User: The target is an Asp23/Gls24 family envelope stress response protein from Bacillota, possibly just one domain of it, and the binder is an antibody Fv.

Target sequence: MKEFVGGSCYVANEVIDTVIAQAAAKVEGVSQVRGYDAKNGRLKSHYDKLIQTESQDGHLITALTLSVSRDAVIKDVVYQAQVAIKEEVESMFGLVCDRVDVVVI

Starting Fv: VH: EVQLVESGGGLVQPGGSLRLSCAASGFSITDYMIHWVRKAPGKGLEWVARINALLGVTRYADSVKGRFTISADTSKNTAYLQMNSLRAEDTAVYYCSRSYSGDGSGFDYWGQGTLVTVSS VL: DIQMTQSPSSLSASVGDRVTITCRASQDISDHLAWYQEKPGKAPKLLIYSADKLESGVPSRFSGSRSGTDFTLTISSLQPEDFATYYCQQDFNGTATFGQGTKVEIK

Here is the predicted structure of the unmutated complex.
Amino acid sequence: MKEFVGGSCYVANEVIDTVIAQAAAKVEGVSQVRGYDAKNGRLKSHYDKLIQTESQDGHLITALTLSVSRDAVIKDVVYQAQVAIKEEVESMFGLVCDRVDVVVI
Amino acid sequence: EVQLVESGGGLVQPGGSLRLSCAASGFSITDYMIHWVRKAPGKGLEWVARINALLGVTRYADSVKGRFTISADTSKNTAYLQMNSLRAEDTAVYYCSRSYSGDGSGFDYWGQGTLVTVSS
Amino acid sequence: DIQMTQSPSSLSASVGDRVTITCRASQDISDHLAWYQEKPGKAPKLLIYSADKLESGVPSRFSGSRSGTDFTLTISSLQPEDFATYYCQQDFNGTATFGQGTKVEIK
């Protein structure tokens, strides 16, 4: 978290998790991001949420569960999701994304 | 059915150590946060520590930092609280509980508690 | 640390009364507030989560509300089983803090 003369800025985990879900959902070969309602562009209720994020001192780690389309190569899709999530989180929030763990269903 | 069962409480002298266990059933501890909360005689609830077992991240109340360690053994679906350098003010009933990660969903299931008494 | 100031510390009420308990957070915690009921010798029971959402199995006479950093638990018609101690609890930013509790006693 960086501060400036006008105060400090806190980002709620729900905002970060939404960006993570959206970044993953845009990756070719991802059919579903669990806990994410792609139709309405928002996270599901806490009973369906499977995106777990921890952040501290400008660093972030996250884990999510996704499914991969039938004809996709799982390792390639997972790698592209990890890259997409890292890039989006770093560019949007100015955080350092240290780890993205992916469970495939 | 969801259950949390604490064990390992007892009488210990100041400066001593004790390890509490929180055995979970009906859910995987990697899907939830596990917390320790204590209630000292004549006092209210005090949050002690929590673990995100999936990500391996722990957090502690200032009153226990450096003395207590929360951990998890996912193969046994069990969380632990290692308590070192115990003091009289650590005397309390210790509960484990669970929550969803980071969104204000509250602690929905609690164990029965285990009593820790720190006394000469 | 985020401080939770709960009031009153105790109150006396009769069956059928409307009871309100308040908590004030020392900073903005969004809706990341829960309410618990504690009875002697038993673990706390979650009543309200996310400021105003009723936990499954909790009677509808319990409700929660938020105005900025002020949070309220309301029991619309107090029942004999509601004589207990109530706690608010924040869990914003990965740690938790409880209010000091409110004991609800029979008048």

Where does it sit?

Reply: It lies across a strand carrying target Gln52 and Glu54, reaching neighboring strands, loops and helices. Every structure and binding effect here is a computational prediction, not a measurement. H: and L: mark the antibody's heavy and light chains, each numbered sequentially; unprefixed residues are the target's.

User: What do H:N52Q and H:Y100H do together?

Reply: H:Asn52 in CDR-H2 hydrogen-bonds to Gln52 and Glu54, while H:Tyr100 in CDR-H3 rests against His46 and Tyr47. Computed binding goes down sharply, with no reliable pose. The longer glutamine may misplace those hydrogen bonds, though neither mutation is isolated.

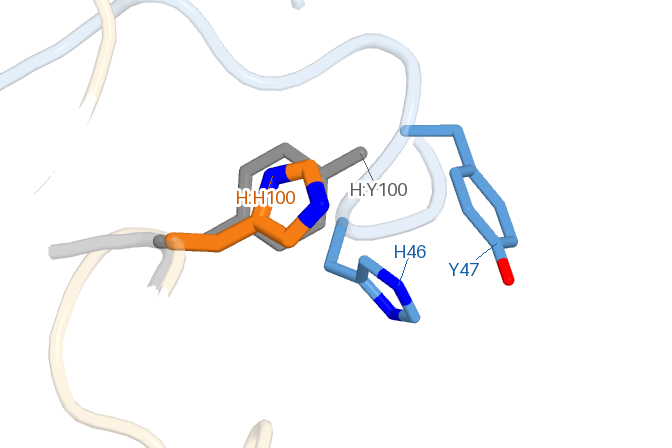
H:Y100H near His46 and Tyr47, overlaid on the parent's pose, with the old side chain gray, the new one orange and target residues blue. The close-ups each come from a single predicted structure, whose polar contacts are dashed; the discussion ignores those that don't recur across predictions.

User: And H:L54V with H:V57G?

Reply: In CDR-H2, H:Leu54 touches Gln52 and Ala63, and H:Val57 leans on Glu54. The variant ranks far lower and cannot be placed confidently. Shrinking both side chains may remove too much packing, and glycine could loosen the loop.

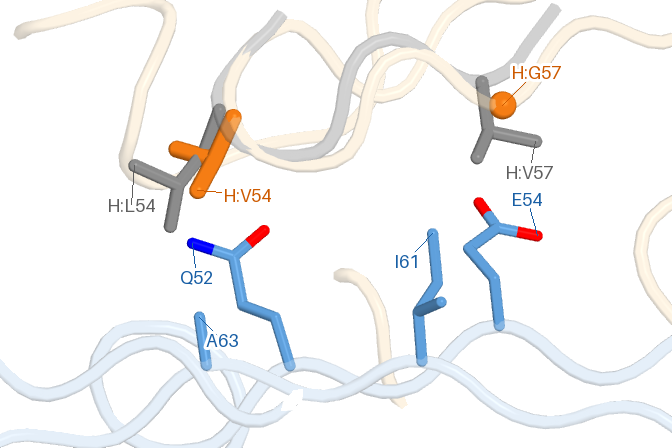
H:L54V and H:V57G with Gln52, Glu54, Ile61 and Ala63.

User: How about H:R50K and H:G102E?

Reply: H:Arg50 forms a salt bridge with Glu54; H:Gly102 only grazes Asn13. This pair is predicted to be strongly deleterious, leaving the pose uncertain. Lysine keeps the charge, so the trouble may be its different geometry, or a glutamate where there was no side chain.

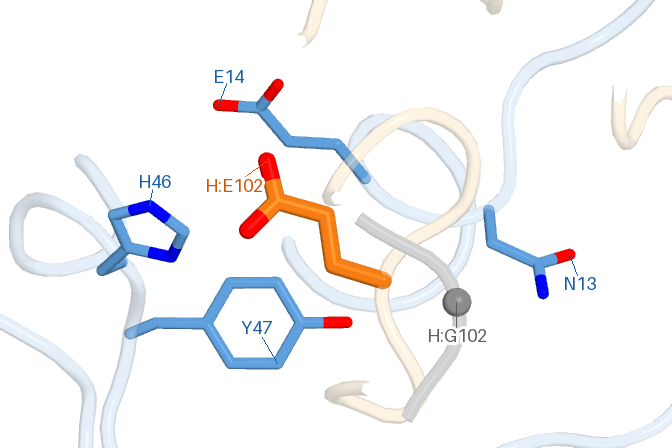
H:G102E with Asn13, Glu14, His46 and Tyr47.

User: What does L:S30Y do?

Reply: L:Ser30 in CDR-L1 has no consistent target contact. The mutation is predicted to be neutral. The new ring meets Tyr10, but L:His32 loses its hydrogen bond to Glu14, and L:Asp31 no longer sits near that like charge. These effects may cancel, and the parent sequence stays.

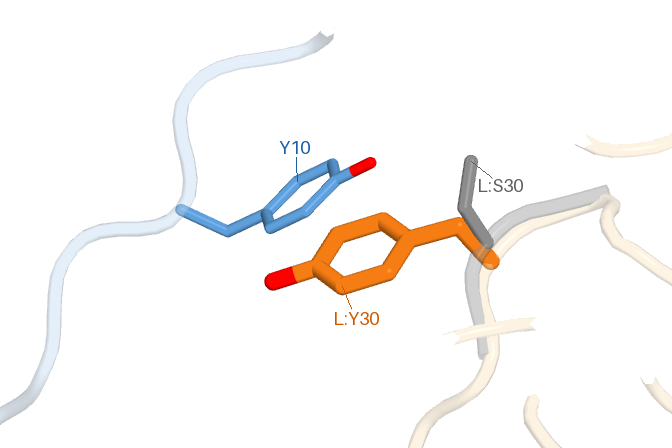
L:S30Y beside Tyr10, with the old binder overlaid on the new pose.

User: What about H:M33R plus L:Y49T?

Reply: H:Met33 in CDR-H1 brushes Glu54, and framework residue L:Tyr49 packs against His46. The variant comes out ahead in the prediction and becomes the parent sequence.

H:Arg33 adds a salt bridge to Glu54, while L:Thr49 has no lasting contact. H:Asp31 now reaches Lys49, H:Val57 reaches Ile61, and H:Ser101 hydrogen-bonds to the Asp48 backbone. The His46 contacts and the light chain's Glu14 interactions disappear. Charge pairing plausibly helps, but the two mutations share the credit.

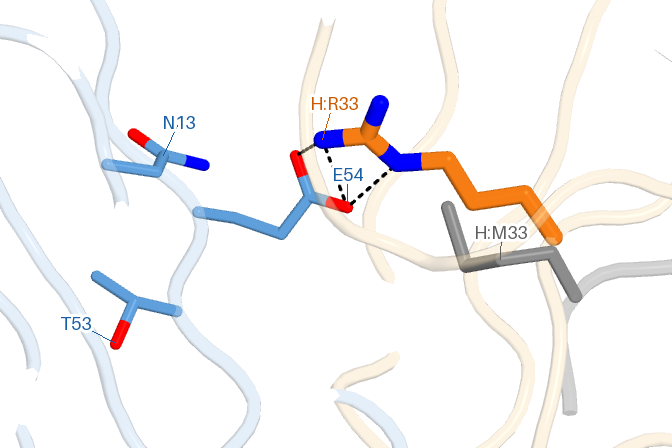
H:M33R with Asn13, Thr53 and Glu54.

User: How does H:R59V fare?

Reply: H:Arg59 now hydrogen-bonds to Gln56 and the Ser55 backbone. Computed binding hardly moves, so the parent sequence is kept. Valine scarcely reaches Gln56, but the H:Thr58 backbone gains a hydrogen bond to it, perhaps compensating.

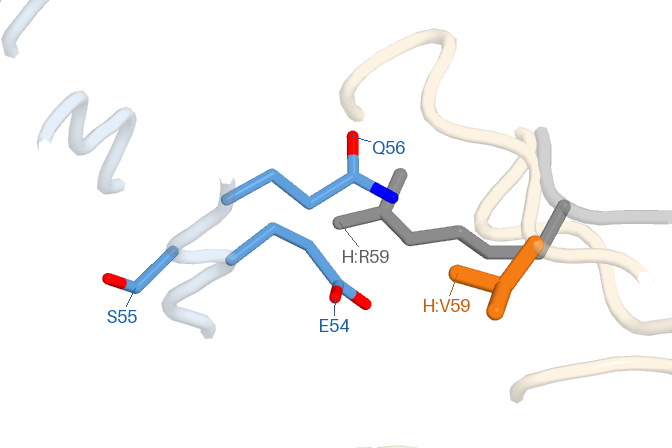
H:R59V with Glu54, Ser55 and Gln56.

User: And L:H32R?

Reply: L:His32 makes no stable contact in this parent sequence. The variant ranks about level and is not carried forward. Arginine merely skims Ala12, apparently finding no charged partner, while H:Leu55 picks up Ala63.

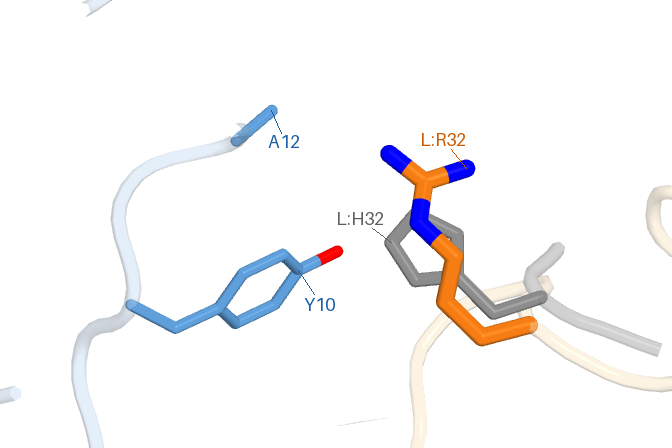
L:H32R near Tyr10 and Ala12.

User: What happens with H:S101R and H:D103Y?

Reply: In CDR-H3, H:Ser101 touches Gln52 and hydrogen-bonds to the Asp48 backbone; H:Asp103 is just within reach of Asn13. The combination is computed to be unfavorable. Yet H:Arg101 forms a salt bridge with Asp17 and contacts Asp48 and Thr53, H:Tyr103 lies against Asn13 and Glu14, and H:Tyr32 engages Lys49. These added contacts do not explain the decline.

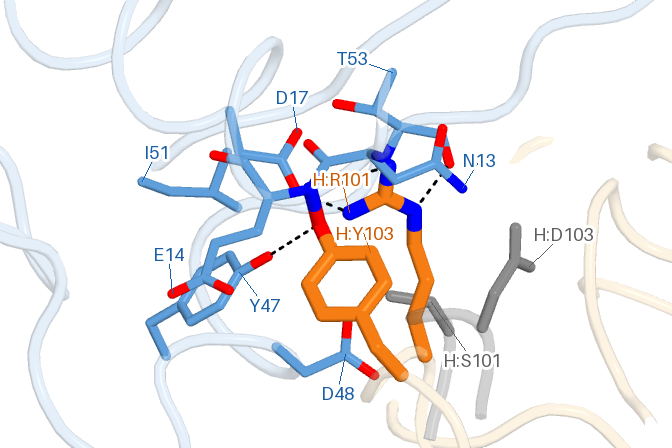
H:S101R and H:D103Y with Asn13, Glu14, Asp17, Asp48 and Thr53.

User: What about H:N52Y with H:R59S?

Reply: H:Asn52 bridges Gln52 and Glu54, and H:Arg59 contacts Ser55 and Gln56. The variant comes out far behind in the prediction, without a trustworthy pose. Since position 59 tolerates valine, the likelier cause is a bulky ring replacing the compact asparagine.

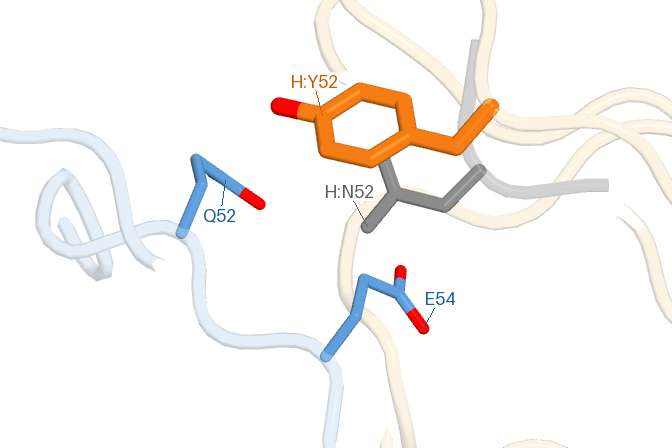
H:N52Y with Gln52 and Glu54.

User: And H:Y100D with L:F92A?

Reply: H:Tyr100 now rests on Asp48, and L:Phe92 in CDR-L3 on Tyr10. The predicted effect is neutral, leaving the parent sequence in place. H:Asp100 holds no steady contact and H:Ser101 leaves Gln52, but L:Ala92 still touches Tyr10. Neither ring seems essential.

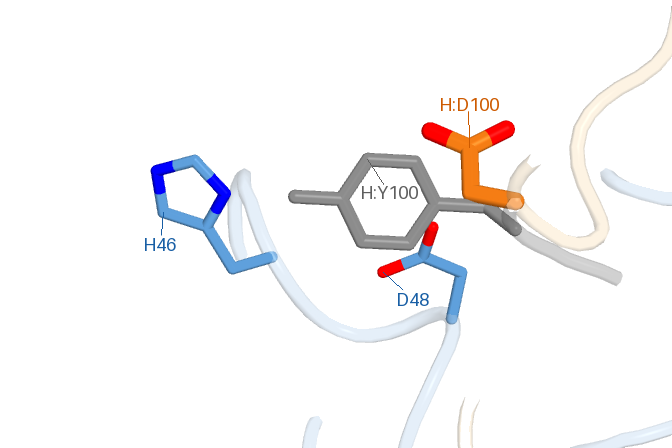
H:Y100D near His46 and Asp48.

User: What do H:L55Y and L:F92L do?

Reply: H:Leu55 nestles among Gln52, Thr53, Glu54 and Ile61, its backbone hydrogen-bonding to Arg99; L:Phe92 touches Tyr10. Computed binding goes down steeply, and no dependable pose emerges. Position 92 accepts alanine in the previous variant, so tyrosine is the main suspect, probably too large for leucine's niche.

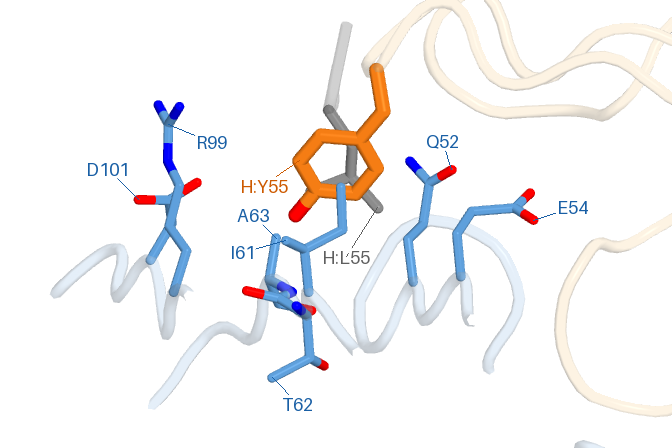
H:L55Y with Gln52, Glu54, Ile61, Ala63 and Arg99.

User: How does L:S30Y behave in the current parent sequence?

Reply: L:Ser30 again has no regular partner. This time computed binding goes up, and the variant becomes the parent sequence. L:Tyr30 packs against Tyr10, H:Leu55 gains Ala63, and H:Arg59 releases the Ser55 backbone. The L:His32 bond to Glu14 is already absent, so the aromatic contact may now come without that cost.

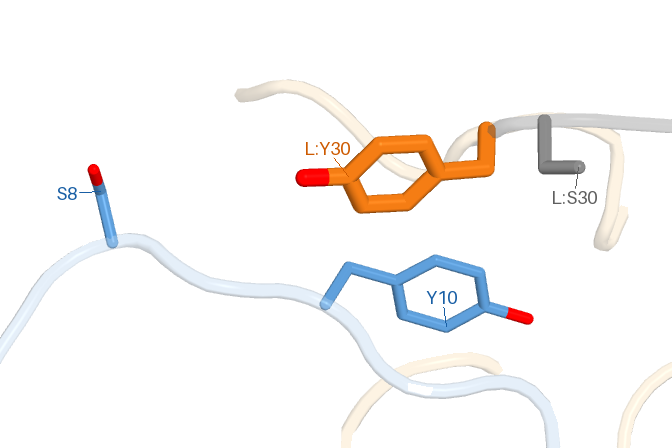
L:S30Y with Ser8 and Tyr10.

User: And H:L55Q?

Reply: H:Leu55 now contacts Gln52 through Glu54 and Ile61 through Ala63, along with Arg99. The variant ranks much lower, and its placement is unreliable. This single mutation shows that the position matters. Glutamine is similar in size but polar, so the niche likely needs a hydrophobic side chain as well as a close fit.

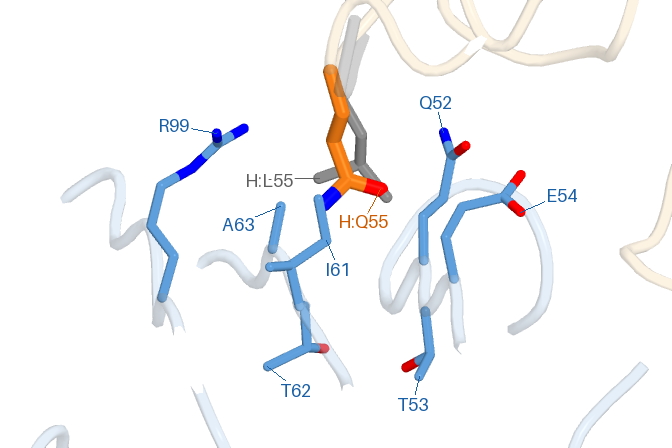
H:L55Q overlaid on the parent's pose, with Gln52, Glu54, Ile61, Ala63 and Arg99.

User: What about H:Y100S and H:S101V?

Reply: H:Tyr100 packs against Asp48, while H:Ser101 contacts its backbone and Gln52. The pair is predicted to be beneficial and joins the parent sequence. H:Ser100 hydrogen-bonds to Asp48, and H:Val101 packs against Gln52, giving up the backbone bond. A small hydroxyl may suit Asp48 while valine supplies nonpolar surface, though their contributions cannot be separated.

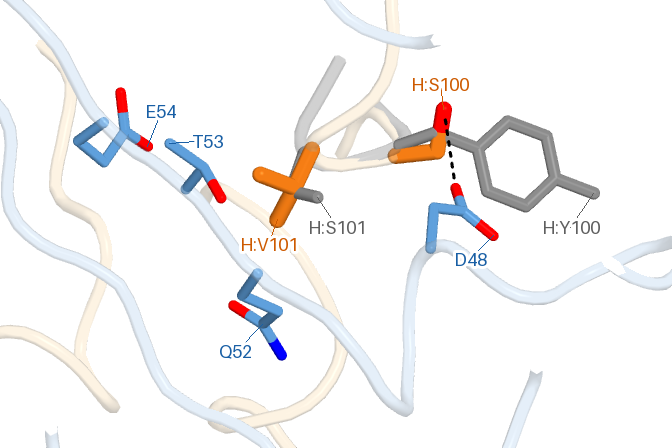
H:Y100S and H:S101V with Asp48, Gln52, Thr53 and Glu54.

User: And H:R50N with H:L54N?

Reply: H:Arg50 pairs with Glu54, and H:Leu54 touches Gln52. Computed binding is essentially unchanged, so the parent sequence stands. H:Asn50 loses contact, but H:Arg59 forms a salt bridge with Glu54, and H:Asn54 hydrogen-bonds to Gln52. With H:Arg33 also present, other arginines can apparently cover for H:Arg50.

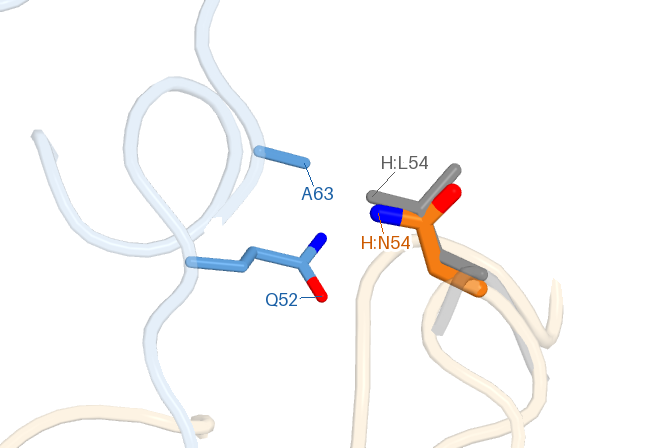
H:L54N with Gln52 and Ala63.

User: Which design is best overall?

Reply: The one carrying H:M33R, H:Y100S, H:S101V, L:S30Y and L:Y49T. It ranks far higher than the start, with a confidently predicted interface.

Final Fv: VH: EVQLVESGGGLVQPGGSLRLSCAASGFSITDYRIHWVRKAPGKGLEWVARINALLGVTRYADSVKGRFTISADTSKNTAYLQMNSLRAEDTAVYYCSRSSVGDGSGFDYWGQGTLVTVSS VL: DIQMTQSPSSLSASVGDRVTITCRASQDIYDHLAWYQEKPGKAPKLLITSADKLESGVPSRFSGSRSGTDFTLTISSLQPEDFATYYCQQDFNGTATFGQGTKVEIK

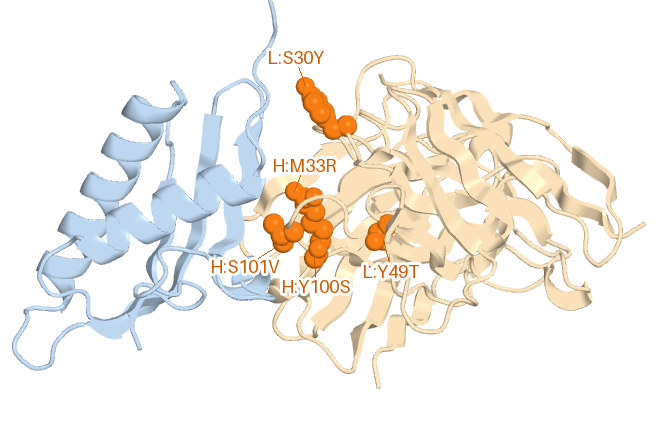
The whole final complex, with the target pale blue, the binder pale orange and side chains that differ from the start as orange spheres.

User: So what does this target want from a binder?

Reply: The predictions favor a firm hold on the strand from Gln52 to Glu54. That means hydrophobic H:Leu55 against Ile61 and Ala63, compact H:Asn52 hydrogen-bonding to Gln52 and Glu54, and positive charge around Glu54, here from H:Arg33 and H:Arg50. Around this core, they favor small H:Ser100 at Asp48, nonpolar H:Val101 at Gln52, and aromatic L:Tyr30 at Tyr10, whose benefit depends on the background. Positions H:59, L:32 and L:92 appear more forgiving.

The clearest thing to avoid is polar glutamine at H:55. Paired mutations also caution against a ring there, larger residues at H:52, shrinking H:54 and H:57 together, and adding bulk at H:101 through H:103, even when it brings more contacts.